# A minibinder against an IS30 family transposase

The starting design was a 75-residue minibinder that laid its first helix against a helical face of an IS30 family transposase. Its strands and a loop extended the interface toward the target's C-terminal stretch.

Target sequence: MDKSCRIGRDFHCFEIYMAEHPDASVRQLDSVEGIKGGAVLLTIHFAEQQLQLAFLRQHNDSQSVIAIFDRPYFELRMDIFIELFPVLLADNSSEFSNPSAIELDAQGTPHRTRMFYCNPSVPYQKGNCENNHELIRRIIPKGTDLGRYSQEQIDLMMSHINSYSRKKLGNKSPYEVFEFQYGKKSGPPVGRVVLIFLFSIQTNLFNRIAVV

Starting binder: SDDDDLTEDEKIEKLKKLLELMFQGKLKPGIRVIIQDGKYKAQEIYILDGKIVYAYPAFTISKKDAEELKKELAQ

Predicted starting complex, target first:
């Protein structure tokens, strides 16, 4: 990984930023690998809700990570995007080596998010995303070629995982806690925006089912 | 829902069966707008043979957003 991307973004800088912004939410970035050199998942973990999003990527490169943030940026209002992704925390893997392209919008204007890095070899700094990774692995075992899956199938899997009740959440699901926190915080438009965001992850044609 | 009584292992096996139906092109994702407890809500659903066979917890949305979403779904 290019060491210059860590300048002003190392874990010490993260601690300073969080001391100045104690209520900012931190989202944890990670990758779930399949076979060597094959497709991978980008995971985004919302630790406060234990909610995890997963995005299928054909190559484990920085460009595919950037694209995953660009899409919701164009589909969401700026104020909603910043509320969902105020702070990103990643490990030192090469797919995260272009932080400015993640932090800035496509026009290069001021930050849509802020990205920081964990210290090398200190994995607990990313928090509790391992539970969701274990659930993913029970459905998609290690060594599986992730290229066999579509994003629609990944979305179905994550929809189920995020609907499972968690003891840590008082027997509520990540979806229930997320809806409560973000539906109340931003009012009715956040509910619609969250739904559009989740469905923009699902790239299939939208079934036209009117509910009466 | 019926899934609230399932063990984690049972939930995972049910998900694997749903994924297999999706591989076969039989399971379709969708969205519906409902009224529950006097609130408009939207929820993700899954459809098999034209019937809703699975519905996830619903999110509260505004009346304006519900009306816009219904217009979009009717297209």
């Amino acid at each position: 990984m290019d060491k210059s991307c860590r300048i002003g973004r190392d874990f010490h800088c993260f601690e300073i930023y969080m001391a100045e912004h104690p209520d900012a939410s931190v989202r944890q970035l990670d990758s779930v690998e399949g076979i060597k050199g094959g497709a991978v998942l980008l995971t985004i973990h919302f630790a406060e809700q234990q909610l995890q999003l997963a995005f299928l990527r054909q190559h484990n490169d920085s460009q595919s990570v950037i694209a995953i943030f660009d899409r919701p940026y164009f589909e969401l209002r700026m104020d909603i995007f910043i509320e969902l992704f105020p702070v990103l925390l990643a490990d030192n893997s090469s797919e995260f080596s272009n932080p400015s392209a993640i932090e800035l919008d496509a026009q290069g204007t001021p930050h849509r998010t802020r990205m920081f890095y964990c210290n090398p070899s200190v994995p607990y700094q990313k928090g509790n995303c391992e539970n969701n990774h274990e659930l993913i692995r029970r459905i998609i075992p290690k060594g599986t070629d992730l290229g066999r899956y579509s994003q629609e199938q990944i979305d179905l899997m994550m929809s189920h995982i995020n609907s499972y009740s968690r003891k840590k959440l008082g027997n509520k699901s990540p979806y229930e806690v997320f809806e409560f926190q973000y539906g109340k915080k931003s009012g009715p438009p956040v509910g619609r925006v969250v739904l559009i965001f989740l469905f923009s992850i699902q790239t299939n044609l939208f079934n036209r089912i009117a509910v009466v | 829902s019926d899934d609230d009584d399932l063990t984690e292992d049972e939930k995972i096996e049910k998900l694997k069966k749903l994924l297999e139906l999706m591989f076969q092109g039989k399971l379709k994702p969708g969205i519906r707008v409902i009224i529950q407890d006097g609130k408009y809500k939207a929820q993700e659903i899954y459809i098999l043979d034209g019937k809703i066979v699975y519905a996830y917890p619903a999110f509260t949305i505004s009346k304006k957003d519900a009306e816009e979403l219904k217009k979009e779904l009717a297209q």

All complexes here were modelled, and all outcomes were predicted rather than measured. Each variant was compared with the baseline, meaning the best design up to that point. Residues numbered above 75 belong to the target, and the others mentioned belong to the binder.

## Helix 1 and the loop

The swap L19→F replaced a helix 1 leucine that rested against the target's Q153 and L156. The variant ranked worse, so leucine stayed. The ring kept both partners and also reached I139, Y149 and M157. Touching more residues did not mean fitting better, and the site may have been too tight for an aromatic ring.

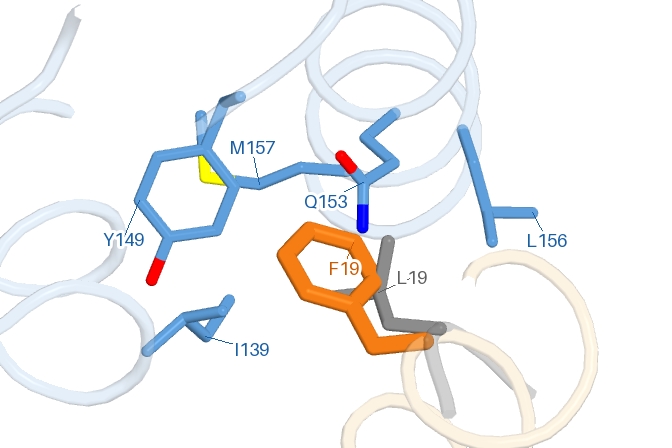
L19→F, with the old side chain in gray, the new one in orange, and target residues I139, Y149, Q153, L156 and M157 in blue. Each close-up shows one of several predicted models, with close polar atoms joined by dashes; the discussion ignores those that don't recur across predictions.

In the loop, I61→N changed an isoleucine that lay against the target's G191. It came out behind in the prediction and was dropped. Asparagine only grazed L195, and the binder's pose shifted. Glycine leaves its backbone open to close packing, which a branched hydrophobic side chain probably exploited better than a polar amide.

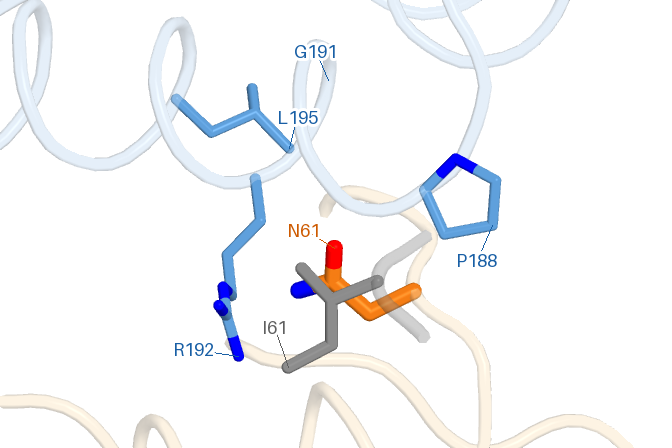
I61→N with target residues P188, G191, R192 and L195.

Back on helix 1, F23→K removed a ring that contacted the target's R148, Y149 and Q153. This variant ranked better and became the baseline. Lysine lost that packing and sat near the similarly charged R148, so its own contacts did not explain the gain. Removing the ring may have let the helix settle differently, since the binder's K16 now reached I139.

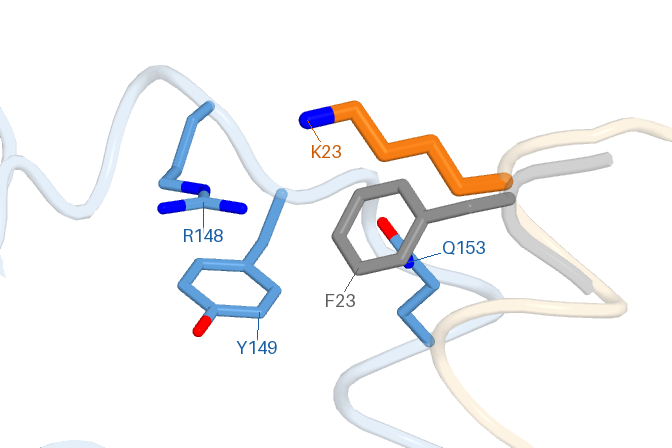
F23→K beside target residues R148, Y149 and Q153.

## Strand 1 and the face of helix 1

I35→E put a charge on strand 1, where isoleucine had no consistent target partner. The prediction was essentially unchanged, and I35 stayed. Glutamate found no lasting partner either, as expected of a position outside the interface.

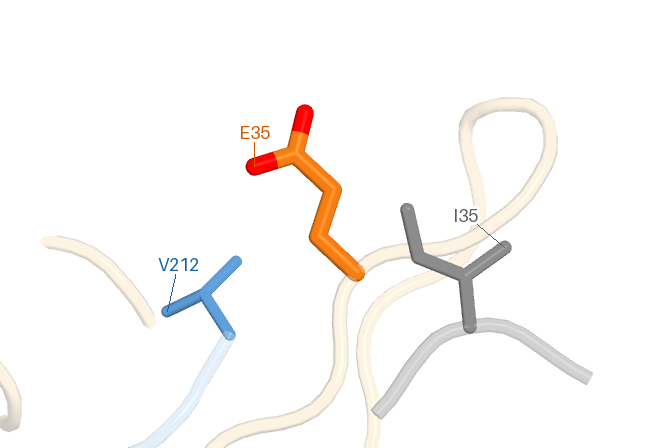
I35→E with the target's V212.

L15→D replaced a leucine nestled among the target's I139, L156, M157 and H160. The variant was expected to be a far weaker binder and was discarded. Aspartate still touched I139 and hydrogen-bonded to H160 and Y164, but it lost L156 and M157, and the binder's L19 also came away from L156. The new bonds probably could not repay the cost of stripping water from a charge and placing it in a hydrophobic patch.

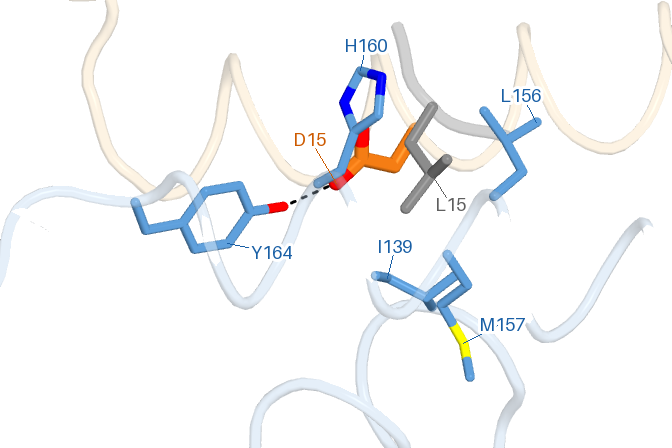
L15→D among target residues I139, L156, M157, H160 and Y164.

K23→E reversed the charge of the lysine next to the target's R148. It ranked level with the baseline, which kept lysine. Glutamate formed a salt bridge with R148, but charge seemed to matter little here, perhaps because water screened the pair.

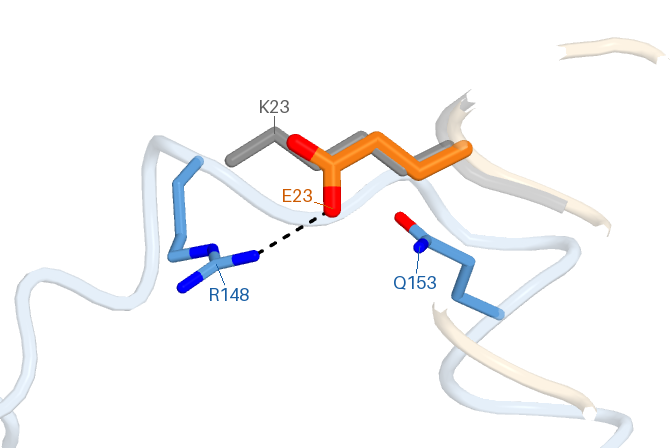
K23→E with target residues R148 and Q153.

## The loop, helix 2 and the strands

P57→H changed a loop proline that only brushed the target's S163 and F199. The variant came out ahead in the prediction, and H57 was carried forward with K23. Histidine lay against Y175, E176 and E179 and hydrogen-bonded to E179, while the binder's T60 regained a backbone hydrogen bond to that glutamate. The likely benefit was a ring that could both pack and donate a hydrogen bond, though releasing proline's backbone constraint may also have helped.

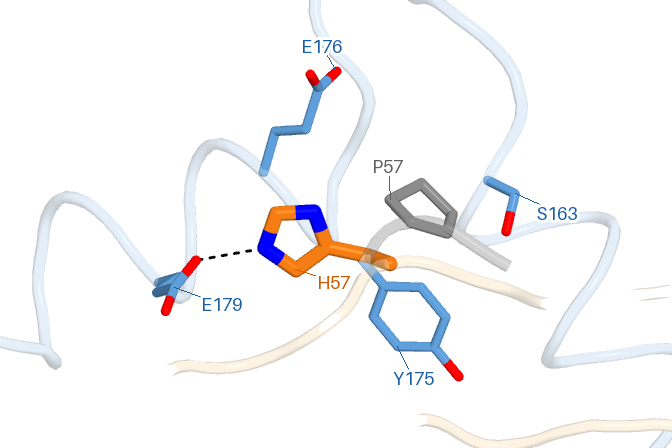
P57→H with target residues S163, Y175, E176 and E179.

On helix 2, L73→M exchanged a leucine that touched the target's R208 and A210. It was neither superior nor inferior by the score, and leucine remained. Methionine met I209 and A210, suggesting that this target loop could accommodate either hydrophobic shape.

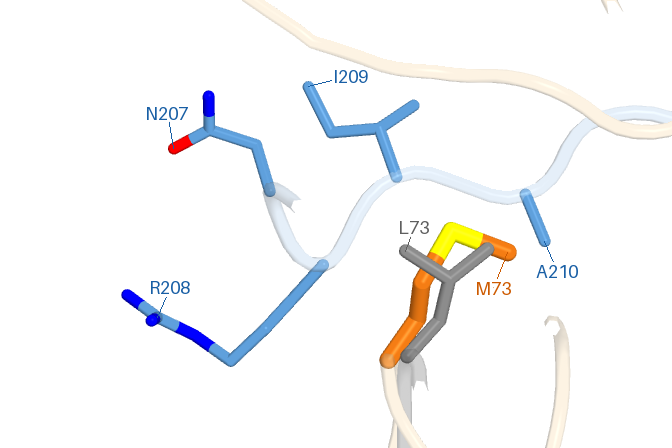
L73→M alongside target residues N207, R208, I209 and A210.

A42→L enlarged a strand 2 alanine that had no persistent contact with the target. The ranking hardly moved, so the swap was not kept. Leucine reached L195, but the contact was perhaps too peripheral to matter.

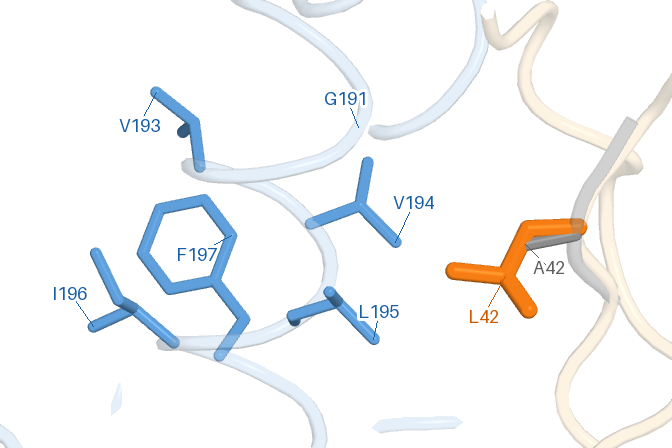
A42→L with target residues including G191, V194 and L195.

I31→Y replaced a strand 1 isoleucine that, in this baseline, leaned on the target's R208. The variant came out about even, and isoleucine stayed. Tyrosine touched A210 and made backbone hydrogen bonds with I209 and V211, while the binder's V33 lost its backbone bond to V211. The target's tail seemed to have traded one pairing for another of similar worth.

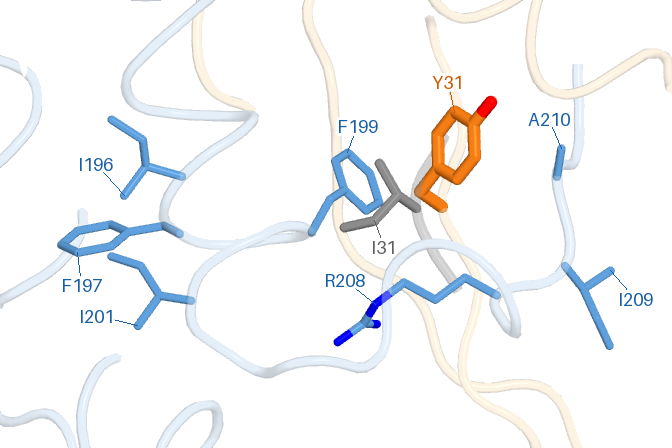
I31→Y with target residues including F199, R208, I209 and A210.

On strand 3, Y54→Q replaced a tyrosine that sat against the target's H160. It was superior by the score, and Q54 joined K23 and H57 in the baseline. Glutamine itself made little contact with H160. Elsewhere, the binder's K11 gained a backbone hydrogen bond to H160, Y56 reached L156 and F59 reached L198, although the bond between V33 and V211 was lost. A slimmer side chain may have let its neighbours seat more closely.

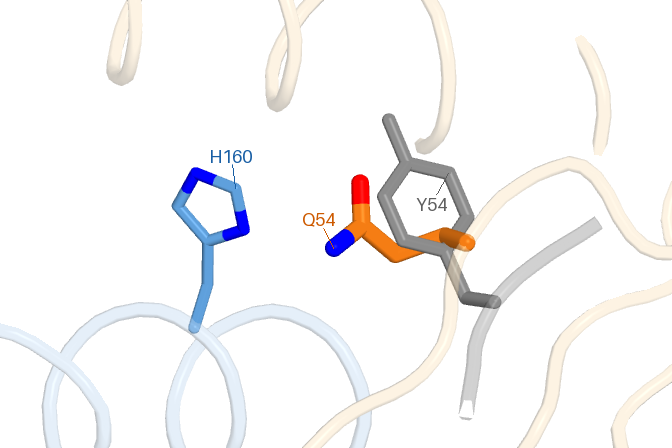
Y54→Q next to the target's H160.

## Charged and hydrophobic edges

D65→F replaced a helix 2 aspartate that formed a salt bridge with the target's R192. The variant ranked about the same, and aspartate was retained. Phenylalanine scarcely met R192, while the binder's L69 picked up L205. Either the bridge was worth little or the new packing offset its loss.

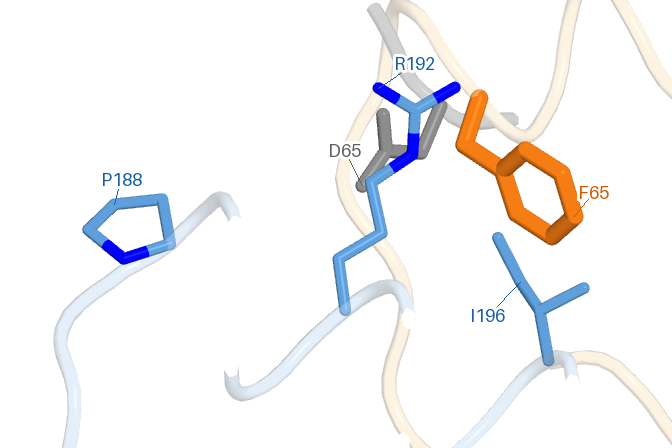
D65→F with target residues P188, R192 and I196.

E8→D shortened a helix 1 glutamate that touched the target's Y164 and formed a salt bridge with R138. Predicted binding was similar, and E8 stayed. Aspartate kept the charge but only skimmed both partners. The bridge appeared dispensable, possibly because the binder's D9 also paired with R138.

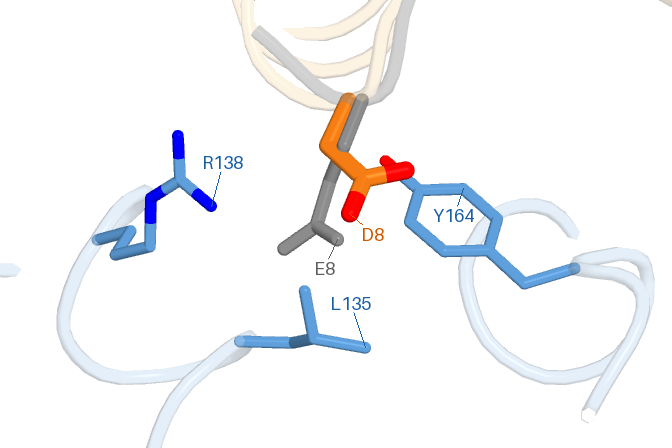
E8→D with target residues L135, R138 and Y164.

K23→S put a small, neutral side chain in place of the lysine near the target's R148. It came out level in the prediction, leaving lysine in place. Serine made only glancing contact with Q153, and K16 lost its contact with I139 at no evident cost. With lysine, glutamate and serine all comparable, the earlier gain most likely came from removing phenylalanine rather than from any particular new contact.

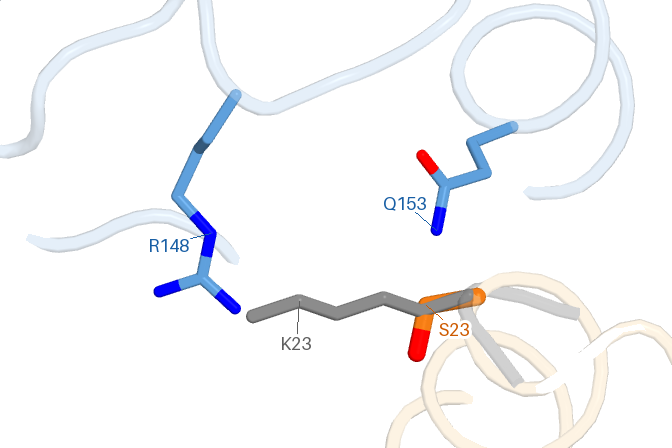
K23→S beside target residues R148 and Q153.

A42→L was tried again on the baseline containing Q54, where the alanine now touched the target's L195. The ranking was again about equal, and alanine stayed. Leucine contacted F199 instead, apparently exchanging one hydrophobic partner for another.

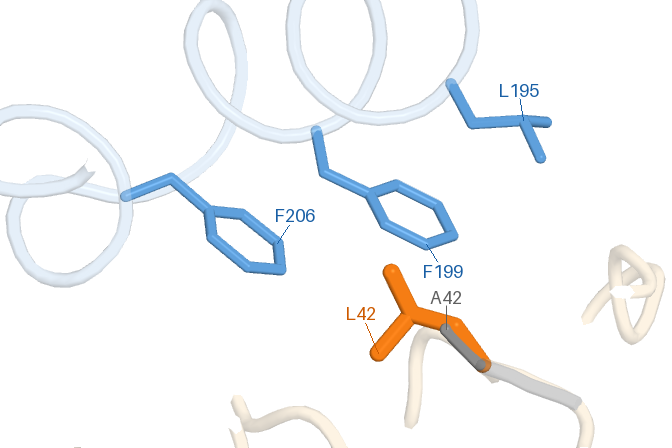
A42→L with target residues L195, F199 and F206.

Also on strand 2, I47→L altered the branching of a residue in faint contact with the target's A210. It made no appreciable difference to the prediction and was not adopted. Leucine had no stable target partner, so there was probably little at stake here.

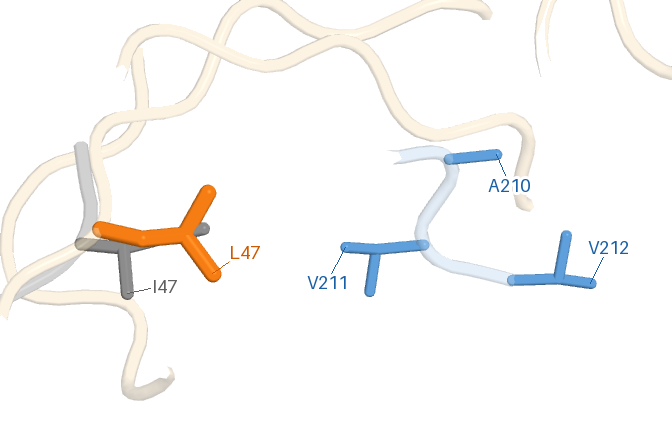
I47→L with target residues A210, V211 and V212.

## The interface as a whole

The best design combined F23→K, P57→H and Y54→Q. It ranked far better than the start, and its interface was modelled with confidence.

Final binder: SDDDDLTEDEKIEKLKKLLELMKQGKLKPGIRVIIQDGKYKAQEIYILDGKIVQAYHAFTISKKDAEELKKELAQ

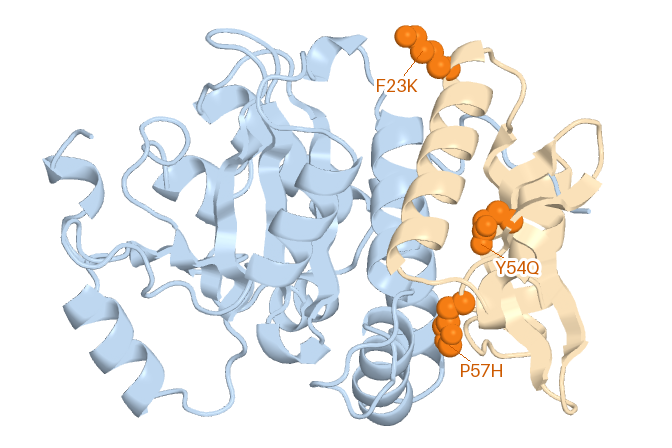
The final complex, with the target in pale blue, the binder in pale orange and the side chains changed from the start as orange spheres.

The predictions favored a helix presenting aliphatic side chains to the target's patch around I139, L156 and M157. Binder L15 was the clearest anchor, and leucine suited position 19 better than phenylalanine. In the loop, they favored histidine at 57, within hydrogen-bonding reach of the target's E179, and a hydrophobic residue at 61, although I61 had no steady contact in the final model. Binder M22, Y56 and F59 also lined the interface but were never varied.

Positions 23 and 54 did better with polar side chains than with their original aromatic rings, and 23 showed no charge preference. The swaps tried at 8, 31, 35, 42, 47, 65 and 73 were neutral, and making or breaking salt bridges at the edge changed little. The choices to avoid, by these predictions, were a buried charge at 15, a small polar residue at 61, and aromatic bulk at 19, 23 or 54.